# Tuning a Nanobody Against a Flavobacterial Lipid Kinase

The target is a diacylglycerol/lipid kinase family protein from Flavobacteriaceae, possibly just one domain of it. The site spans a helix, the neighbouring strands and nearby loops, mixing hydrophobic side chains with polar groups and exposed backbone.

Target sequence: MDISWFLIVNPTAGNGKFDEKWKKIQAHLKNQKISYSFALTAHSKHEVTLAQQAINKGFTHIISVGGDGTLHHVINGIMTQNFIPTSKITVGVIPLGTGNDWIKTYGIS

Starting nanobody: EVQLQASGGGLVQPGGSLRLSCAASGIIVSSVHMSWYRQAPGKQREVVATIFRSGSTYYQDSVEGRFTISRDMAKNTVYLQMNSLKPEDTAVYFCNAWRAGYGIEDYWGQGTQVTVSS

Modelled complex:
């Protein structure tokens, strides 16, 4: 099954090194052949809206790219929408604070 | 200027088929995500199917196996093939193009009525 991920990306995260970290993350995703789309947040709590919009459009796999606050708002968006049951939604996390290019995934129920 | 023109709706008996078309101009259908939505009277507009920019697809559970979304790059058109139609598929169907970057931007076509009735 070909899964497409939606990345919700906070460009203010990463301690001033967002551009270089984001380039590395995208290169890693492409190297791993992960199909993805992304949206950058433009303001506080924009993650809530972006998560709900992505789910409304059929994304069931959401990645938070940023820090703990970004993840918090992404999860809030998932938990407060009713377009797709939360049991069908998977969330992944890519922390910007570490420069790490790994993804942790969690089921939401 | 982005324009989406949906067509192909009509009246059909249960078990029948219809093919909806969404001709796009001002945008390239393979450069964006394309979705079909539907709205029955008194109901919330809901996503039926999406073909993502990558070519991967999503289907609402109630239509999976019966509906197929596809695109034709040469005609810059997105289709929804609807088979085994049921009365509960009766709705106005809307074509949607959308992209992400700084937020999510939507473009909507006018709806086309699909009525499934004996």
């Amino acid at each position: 099954m070909d899964i497409s991920w939606f990345l919700i990306v906070n460009p203010t995260a990463g301690n001033g090194k967002f551009d270089e970290k984001w380039k590395k993350i995208q290169a890693h995703l492409k190297n791993q052949k992960i199909s993805y789309s992304f949206a950058l947040t433009a303001h506080s709590k924009h993650e809530v809206t972006l998560a709900q919009q992505a789910i409304n459009k059929g994304f069931t796999h959401i990645i938070s790219v940023g820090g703990d606050g970004t993840l918090h708002h992404v999860i809030n968006g998932i938990m407060t929408q009713n377009f797709i049951p939360t049991s069908k939604i998977t969330v992944g996390v890519i922390p910007l604070g570490t420069g790490n290019d790994w993804i942790k995934t969690y089921g939401i129920s | 200027e982005v324009q989406l023109q949906a067509s192909g709706g009509g009246l059909v008996q249960p078990g029948g088929s219809l093919r909806l078309s969404c001709a796009a101009s001002g945008i390239i259908v393979s450069s964006v995500h394309m979705s079909w939505y539907r709205q029955a009277p008194g109901k919330q507009r809901e996503v039926v199917a999406t073909i993502f920019r990558s070519g991967s697809t999503y289907y609402q559970d109630s239509v999976e196996g019966r509906f197929t979304i596809s695109r034709d790059m040469a005609k810059n058109t997105v289709y929804l093939q609807m088979n085994s139609l049921k009365p509960e598929d009766t709705a106005v169907y809307f074509c949607n193009a959308w992209r992400a970057g700084y937020g999510i931007e939507d473009y909507w076509g006018q709806g086309t009525q699909v009525t499934v009735s004996s």

Residues are numbered sequentially along each chain, without an antibody scheme. All structures and effects on binding here come from computer modelling, and none has been measured. Each variant makes one swap in the baseline, the best design up to that point.

## The CDR loops across the helix and strands

In CDR3, the binder's Asp106 forms a salt bridge with Lys57 on the target's helix. Does binding survive Asp106 to Trp intact? No, it is predicted to weaken, and the variant has no reliable pose. A bulky, neutral indole cannot pair with a positive charge as a carboxylate does, which may unsettle this arrangement.

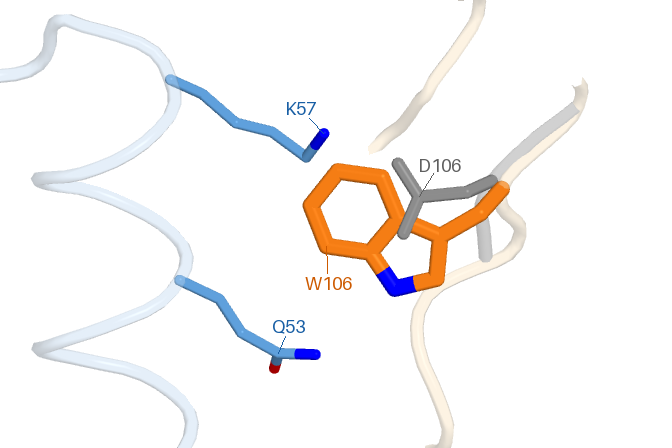
Asp106 to Trp, overlaid on the baseline pose near target Gln53 and Lys57, with the old side chain gray, the new one orange and target residues blue. Only one of the repeated predictions is pictured each time, with dashes for its possible hydrogen bonds; the discussion ignores those that don't recur across predictions.

Ser56, in CDR2, rests against the target's Asp2. Does Ser56 to Tyr reduce binding? Yes, the prediction is that it does. Where this variant sits is uncertain, so we can only suspect that a large ring is hard to accommodate beside the target's N-terminus.

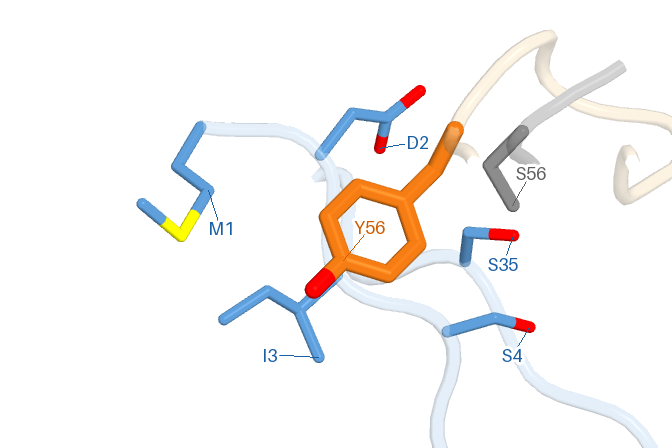
Ser56 to Tyr, with target Met1, Asp2, Ile3, Ser4 and Ser35.

Trp98, in CDR3, lies against the target's Lys57 and Phe59. Is Trp98 to Arg an improvement or a regression? A large regression in predicted binding, with no dependable pose. A broad ring suits both a phenylalanine and the hydrocarbon stem of a lysine. Arginine probably loses that fit while bringing like charges together.

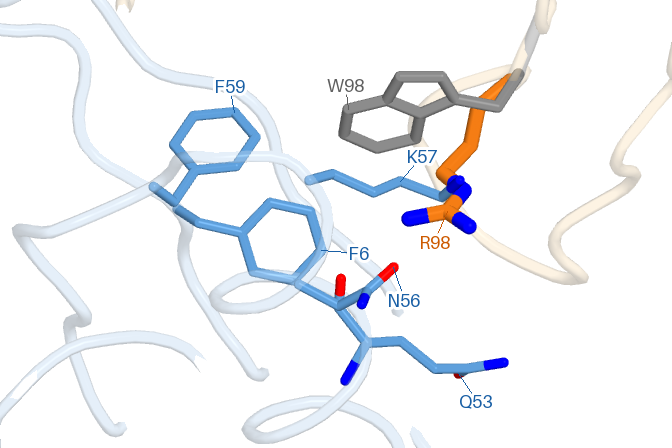
Trp98 to Arg, overlaid on the baseline pose near target Phe6, Gln53, Asn56, Lys57 and Phe59.

The binder's Ser35, in CDR1, only grazes target Lys57. Does binding come through Ser35 to Trp unharmed? No, computed binding weakens, and the placement becomes doubtful. A light contact need not mean spare room: tryptophan may simply crowd the lysine and its neighbours.

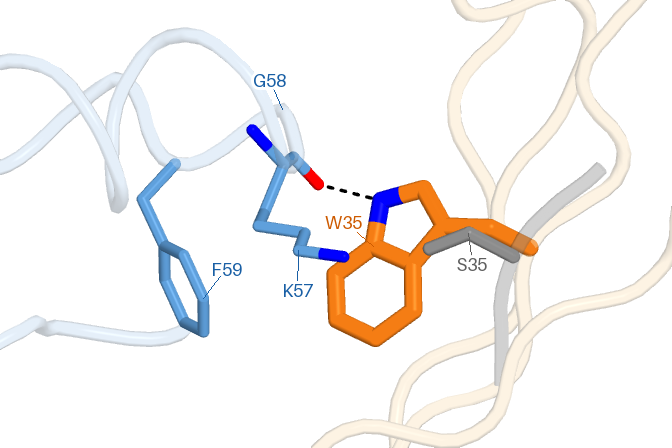
Binder Ser35 to Trp, with target Lys57, Gly58 and Phe59.

Return to Trp98 and its contacts with target Lys57 and Phe59. Does Trp98 to Glu reduce binding? Yes, modelled binding falls sharply, and no convincing pose emerges. Glutamate could in principle attract the lysine, yet both charges have now fared badly here. That points to the lost ring as the shared problem.

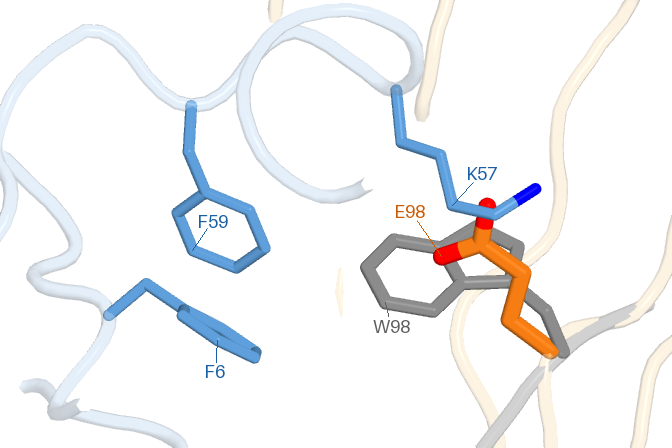
Trp98 to Glu, overlaid on the baseline pose near target Phe6, Lys57 and Phe59.

Asp106 to Glu keeps the charge that pairs with target Lys57 and adds one carbon. Is it an improvement or a regression? A predicted regression, again without a trustworthy pose. Charge alone seems insufficient, perhaps because the longer side chain puts its carboxylate in the wrong place.

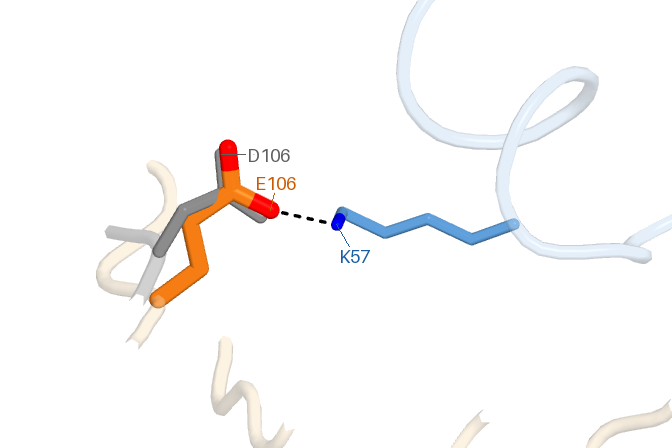
Asp106 to Glu, with target Lys57.

Does binding survive Asp106 to Thr, which trades that same salt bridge for a small neutral group? Yes, predicted binding is about level with the baseline. However, the nanobody docks differently, with Thr106 just brushing the target's Met79 and Thr86. The tie therefore does not show that the original pose can spare its salt bridge. We keep the starting design.

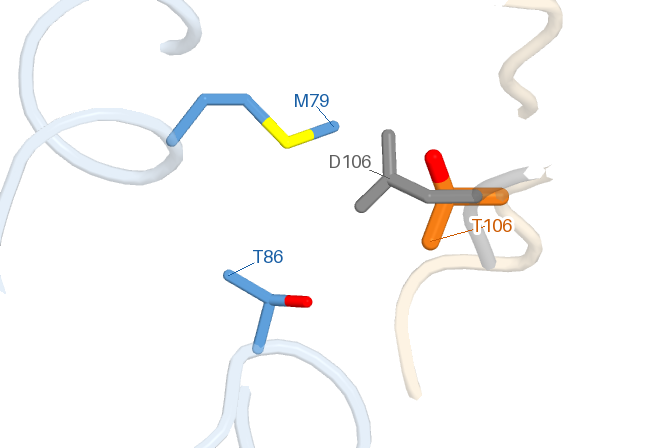
Asp106 to Thr, with target Met79 and Thr86 and the baseline binder overlaid on the variant's pose.

## CDR2 beside the target's strands

The binder's Ser54 makes a hydrogen bond to the target's Ser35. Does Ser54 to Thr, the addition of one methyl group, reduce binding? No, it greatly increases predicted binding, and this variant becomes the baseline.

Thr54 has no lasting contact with the target. The binder's His33 also loses its hydrogen bond to target Ser37, Thr50 loses its bond to the backbone of target Lys57, and Val47 leaves target Asn56. These losses do not explain the gain, though a branched side chain might favor a different loop shape.

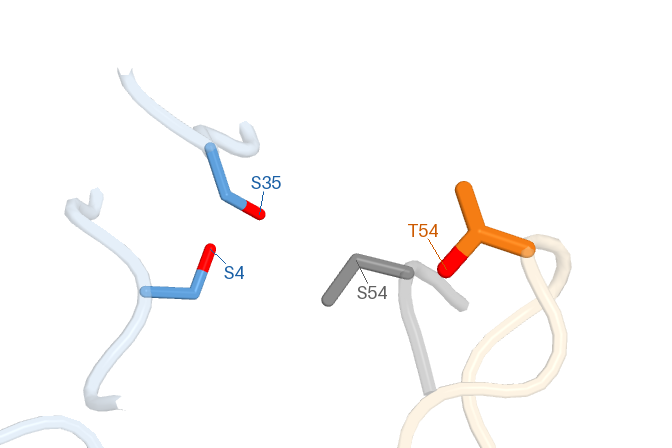
Ser54 to Thr, with target Ser4 and Ser35.

Nearby, the binder's Phe52 sits against target Phe59. Is Phe52 to Arg a step forward or back? Neither; it is predicted to perform on par, so the baseline stands. Arg52 only skims the target's Ser4 and Ser35. Meanwhile, binder Trp98 gains contact with target Phe6, and binder Tyr37 loses a hydrogen bond to target Asn56. The changes may offset one another, and this aromatic ring appears replaceable.

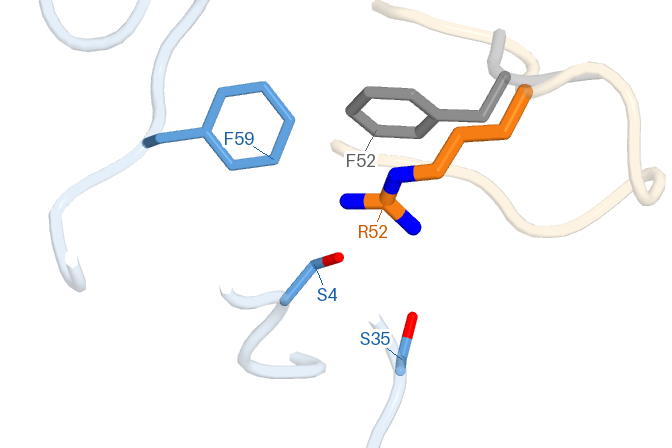
Phe52 to Arg, with target Ser4, Ser35 and Phe59.

## CDR3 from the helix to the strand edge

Trp98 still covers target Lys57 and Phe59. Does binding survive Trp98 to Gln, a polar but uncharged replacement? No, it weakens greatly in the model. Gln98 keeps Lys57 but misses Phe59. The binder's His33 now touches Phe59 and bonds to target Ser37, while binder Ser35 bonds to Lys57. Along CDR3, however, Ala100, Tyr102 and Ile104 lose contact with target Ala39, Ala42 and Lys57, respectively. The indole probably helps seat the whole loop.

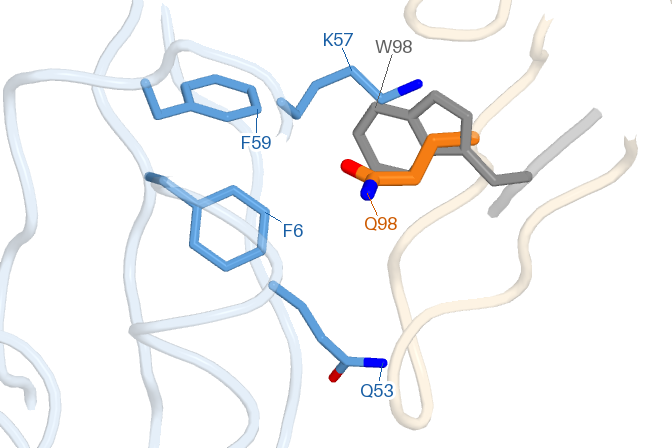
Trp98 to Gln, with target Phe6, Gln53, Lys57 and Phe59.

The methyl group of binder Ala100 meets target Ala39. Does Ala100 to Gly reduce binding? Yes, computed binding drops. The pose shifts, leaving Gly100 in faint contact with target Phe38. Binder His33 and Tyr37 gain contacts, but Gly101 loses its backbone hydrogen bond to target Leu40, Tyr102 leaves target Ala42, and Val47 leaves target Lys57. Glycine likely both removes a snug contact and loosens the loop.

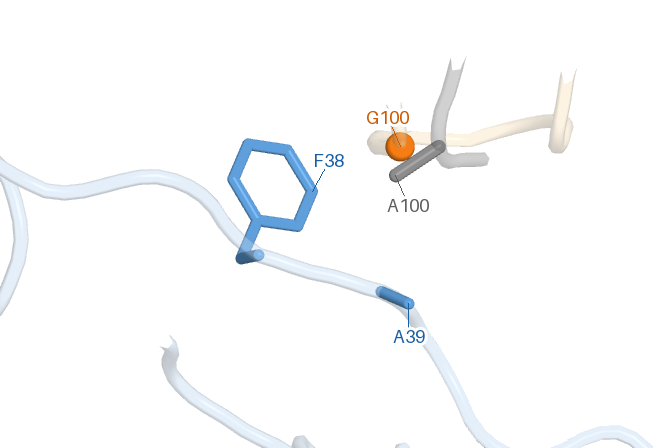
Ala100 to Gly, with target Phe38 and Ala39.

Asp106 remains paired with target Lys57 in this baseline. Is Asp106 to Ser an improvement or a regression? A large regression, by prediction. The nanobody adopts another pose, with Ser106 against target Met79. Threonine also moved it, yet tied with the earlier baseline, a difference the contacts do not explain. Aspartate seems to hold the original arrangement, since no replacement has convincingly preserved it.

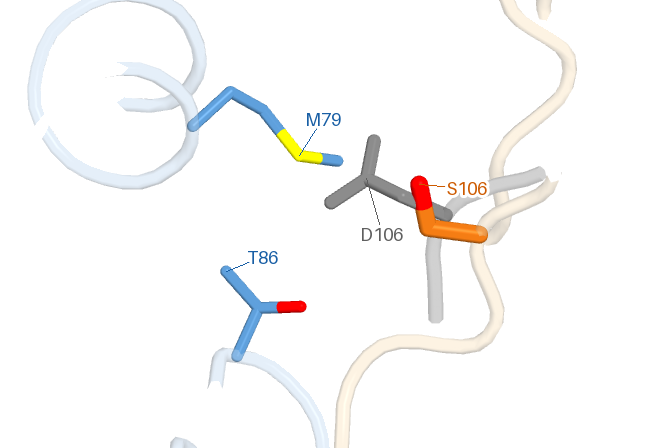
Asp106 to Ser, with target Met79 and Thr86 and the baseline binder overlaid on the variant's pose.

Trp98 to Leu offers a smaller hydrophobic group in place of the ring on target Lys57 and Phe59. Does binding stay intact? No, it is expected to weaken, though less than with glutamine. The pose shifts and Leu98 retains only Lys57. Binder His33 picks up target Ser37, Lys57 and Phe59, but Ala100 and Tyr102 lose their alanine partners, and Gly103 loses its backbone bond to target Leu40. Hydrophobicity appears to help, while leucine lacks the breadth to do the whole job.

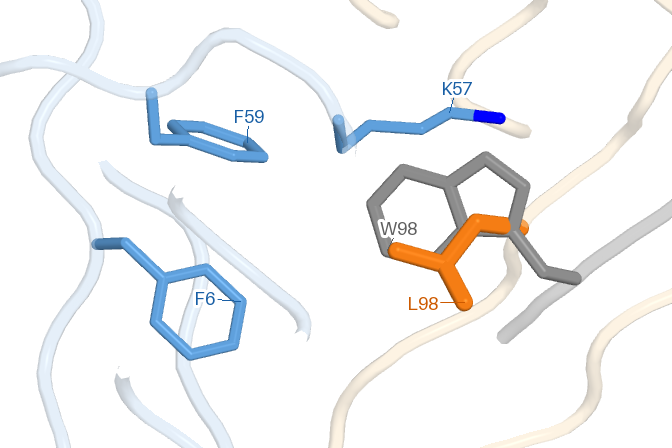
Trp98 to Leu, with target Phe6, Lys57 and Phe59.

The binder's Asn96 now makes only slight contact with target Lys57. Does Asn96 to Phe reduce binding? Yes, the predicted loss is large, and the model cannot place the variant with confidence. As with the binder's position 35, there may be no room for an extra ring beside this lysine.

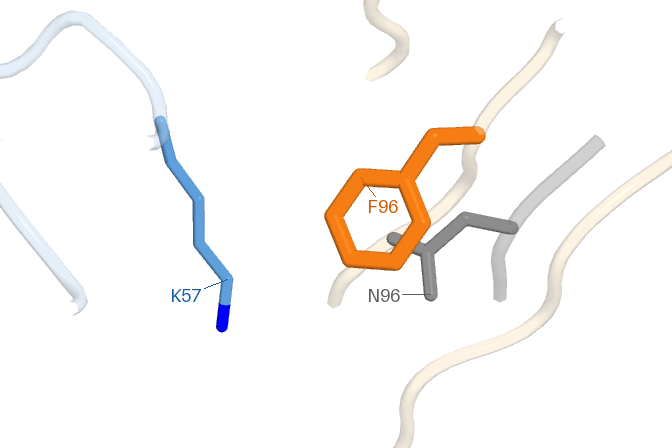
Asn96 to Phe, with target Lys57.

Binder Gly101 shares a backbone hydrogen bond with Leu40 on the target's strand. Is Gly101 to Leu an improvement or a regression? A steep regression in modelled binding. Yet the bond survives, Leu101 packs against target Phe38, and binder His33, Thr50 and Phe52 gain contacts, while Ile104 loses target Lys57. The contacts alone do not account for so large a drop. Glycine may permit a backbone shape that leucine strains.

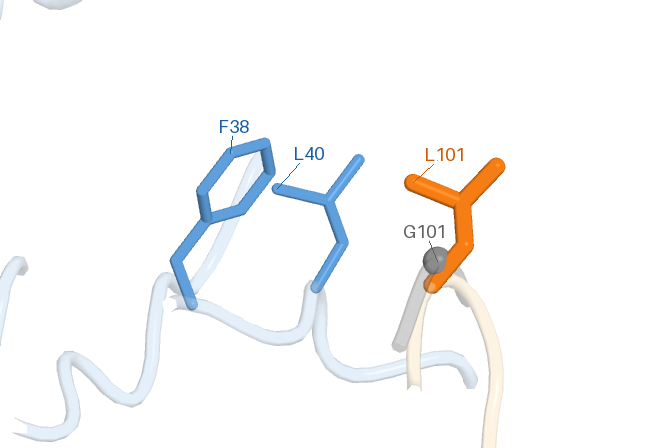
Gly101 to Leu, with target Phe38 and Leu40.

## The CDR1 and CDR2 side of the interface

In the baseline, the binder's His33 has no persistent contact with the target. Does binding survive His33 to Lys intact? No, predicted binding weakens greatly, and the pose is uncertain. With no contact to lose, the cause is unclear, although a positive charge near target Lys57 could be unwelcome.

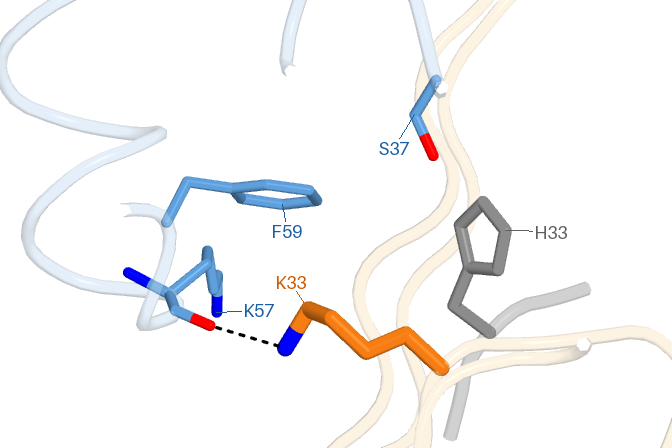
His33 to Lys, with target Ser37, Lys57 and Phe59.

Arg53, in the binder's CDR2, likewise has no regular partner on the target. Does Arg53 to Ser reduce binding? No, it increases predicted binding, and the swap is kept. Ser53 makes no stable contact either, so any benefit is presumably indirect, perhaps from shedding a long, charged side chain near the interface.

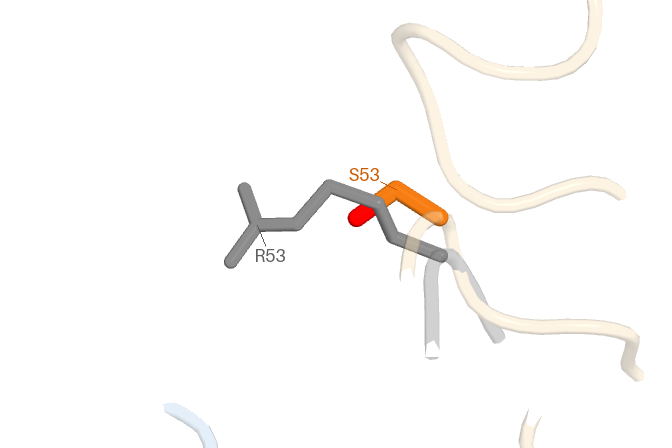
Arg53 to Ser, with no target residue close enough to be drawn.

## The whole interface

The best design carries Ser54 to Thr and Arg53 to Ser. Its predicted binding is far better than that of the starting nanobody, and its interface is modelled with moderate confidence.

Final nanobody: EVQLQASGGGLVQPGGSLRLSCAASGIIVSSVHMSWYRQAPGKQREVVATIFSTGSTYYQDSVEGRFTISRDMAKNTVYLQMNSLKPEDTAVYFCNAWRAGYGIEDYWGQGTQVTVSS

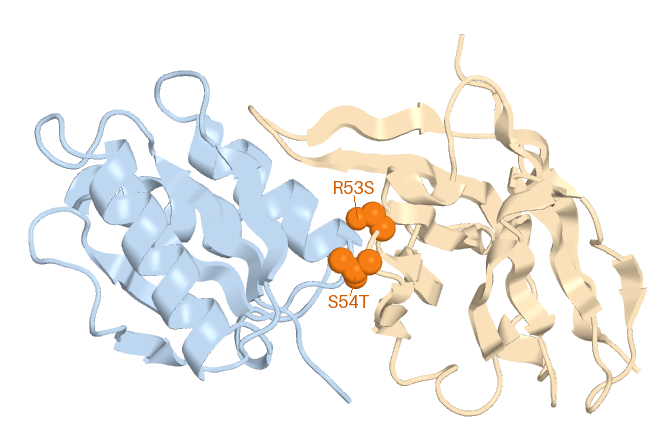
The final complex, with the target pale blue, the binder pale orange and the side chains that differ from the start shown as orange spheres.

So what does this target want from a binder? The predictions favor an interface carried by CDR3. That means a broad aromatic ring at Trp98, spanning target Lys57 and Phe59, and a short acid at Asp106 to pair with Lys57. It also means a compact turn, with Ala100 against target Ala39 and the backbones of Gly101 and Gly103 bonded to target Leu40.

Other binder contacts are present but untested by swaps. Ile104 fits among target Phe6, Leu50, Gln53 and Lys57, and Tyr102 covers target Leu40 and Ala42. Further out, Tyr58 meets target Met1 and Gly58, Val47 meets target Lys57, and Gln44 reaches target Asn82 and Phe83.

In CDR2, the predictions favor serine at 53 and threonine at 54, though neither steadily touches the target, and they tolerate arginine in place of Phe52. They argue against large rings at binder positions 35, 56, 96 and 106, lysine at 33, glycine at 100, leucine at 101, and every replacement tried for Trp98. Above all, they favor keeping CDR3 seated, since extra contacts elsewhere never made up for disturbing it.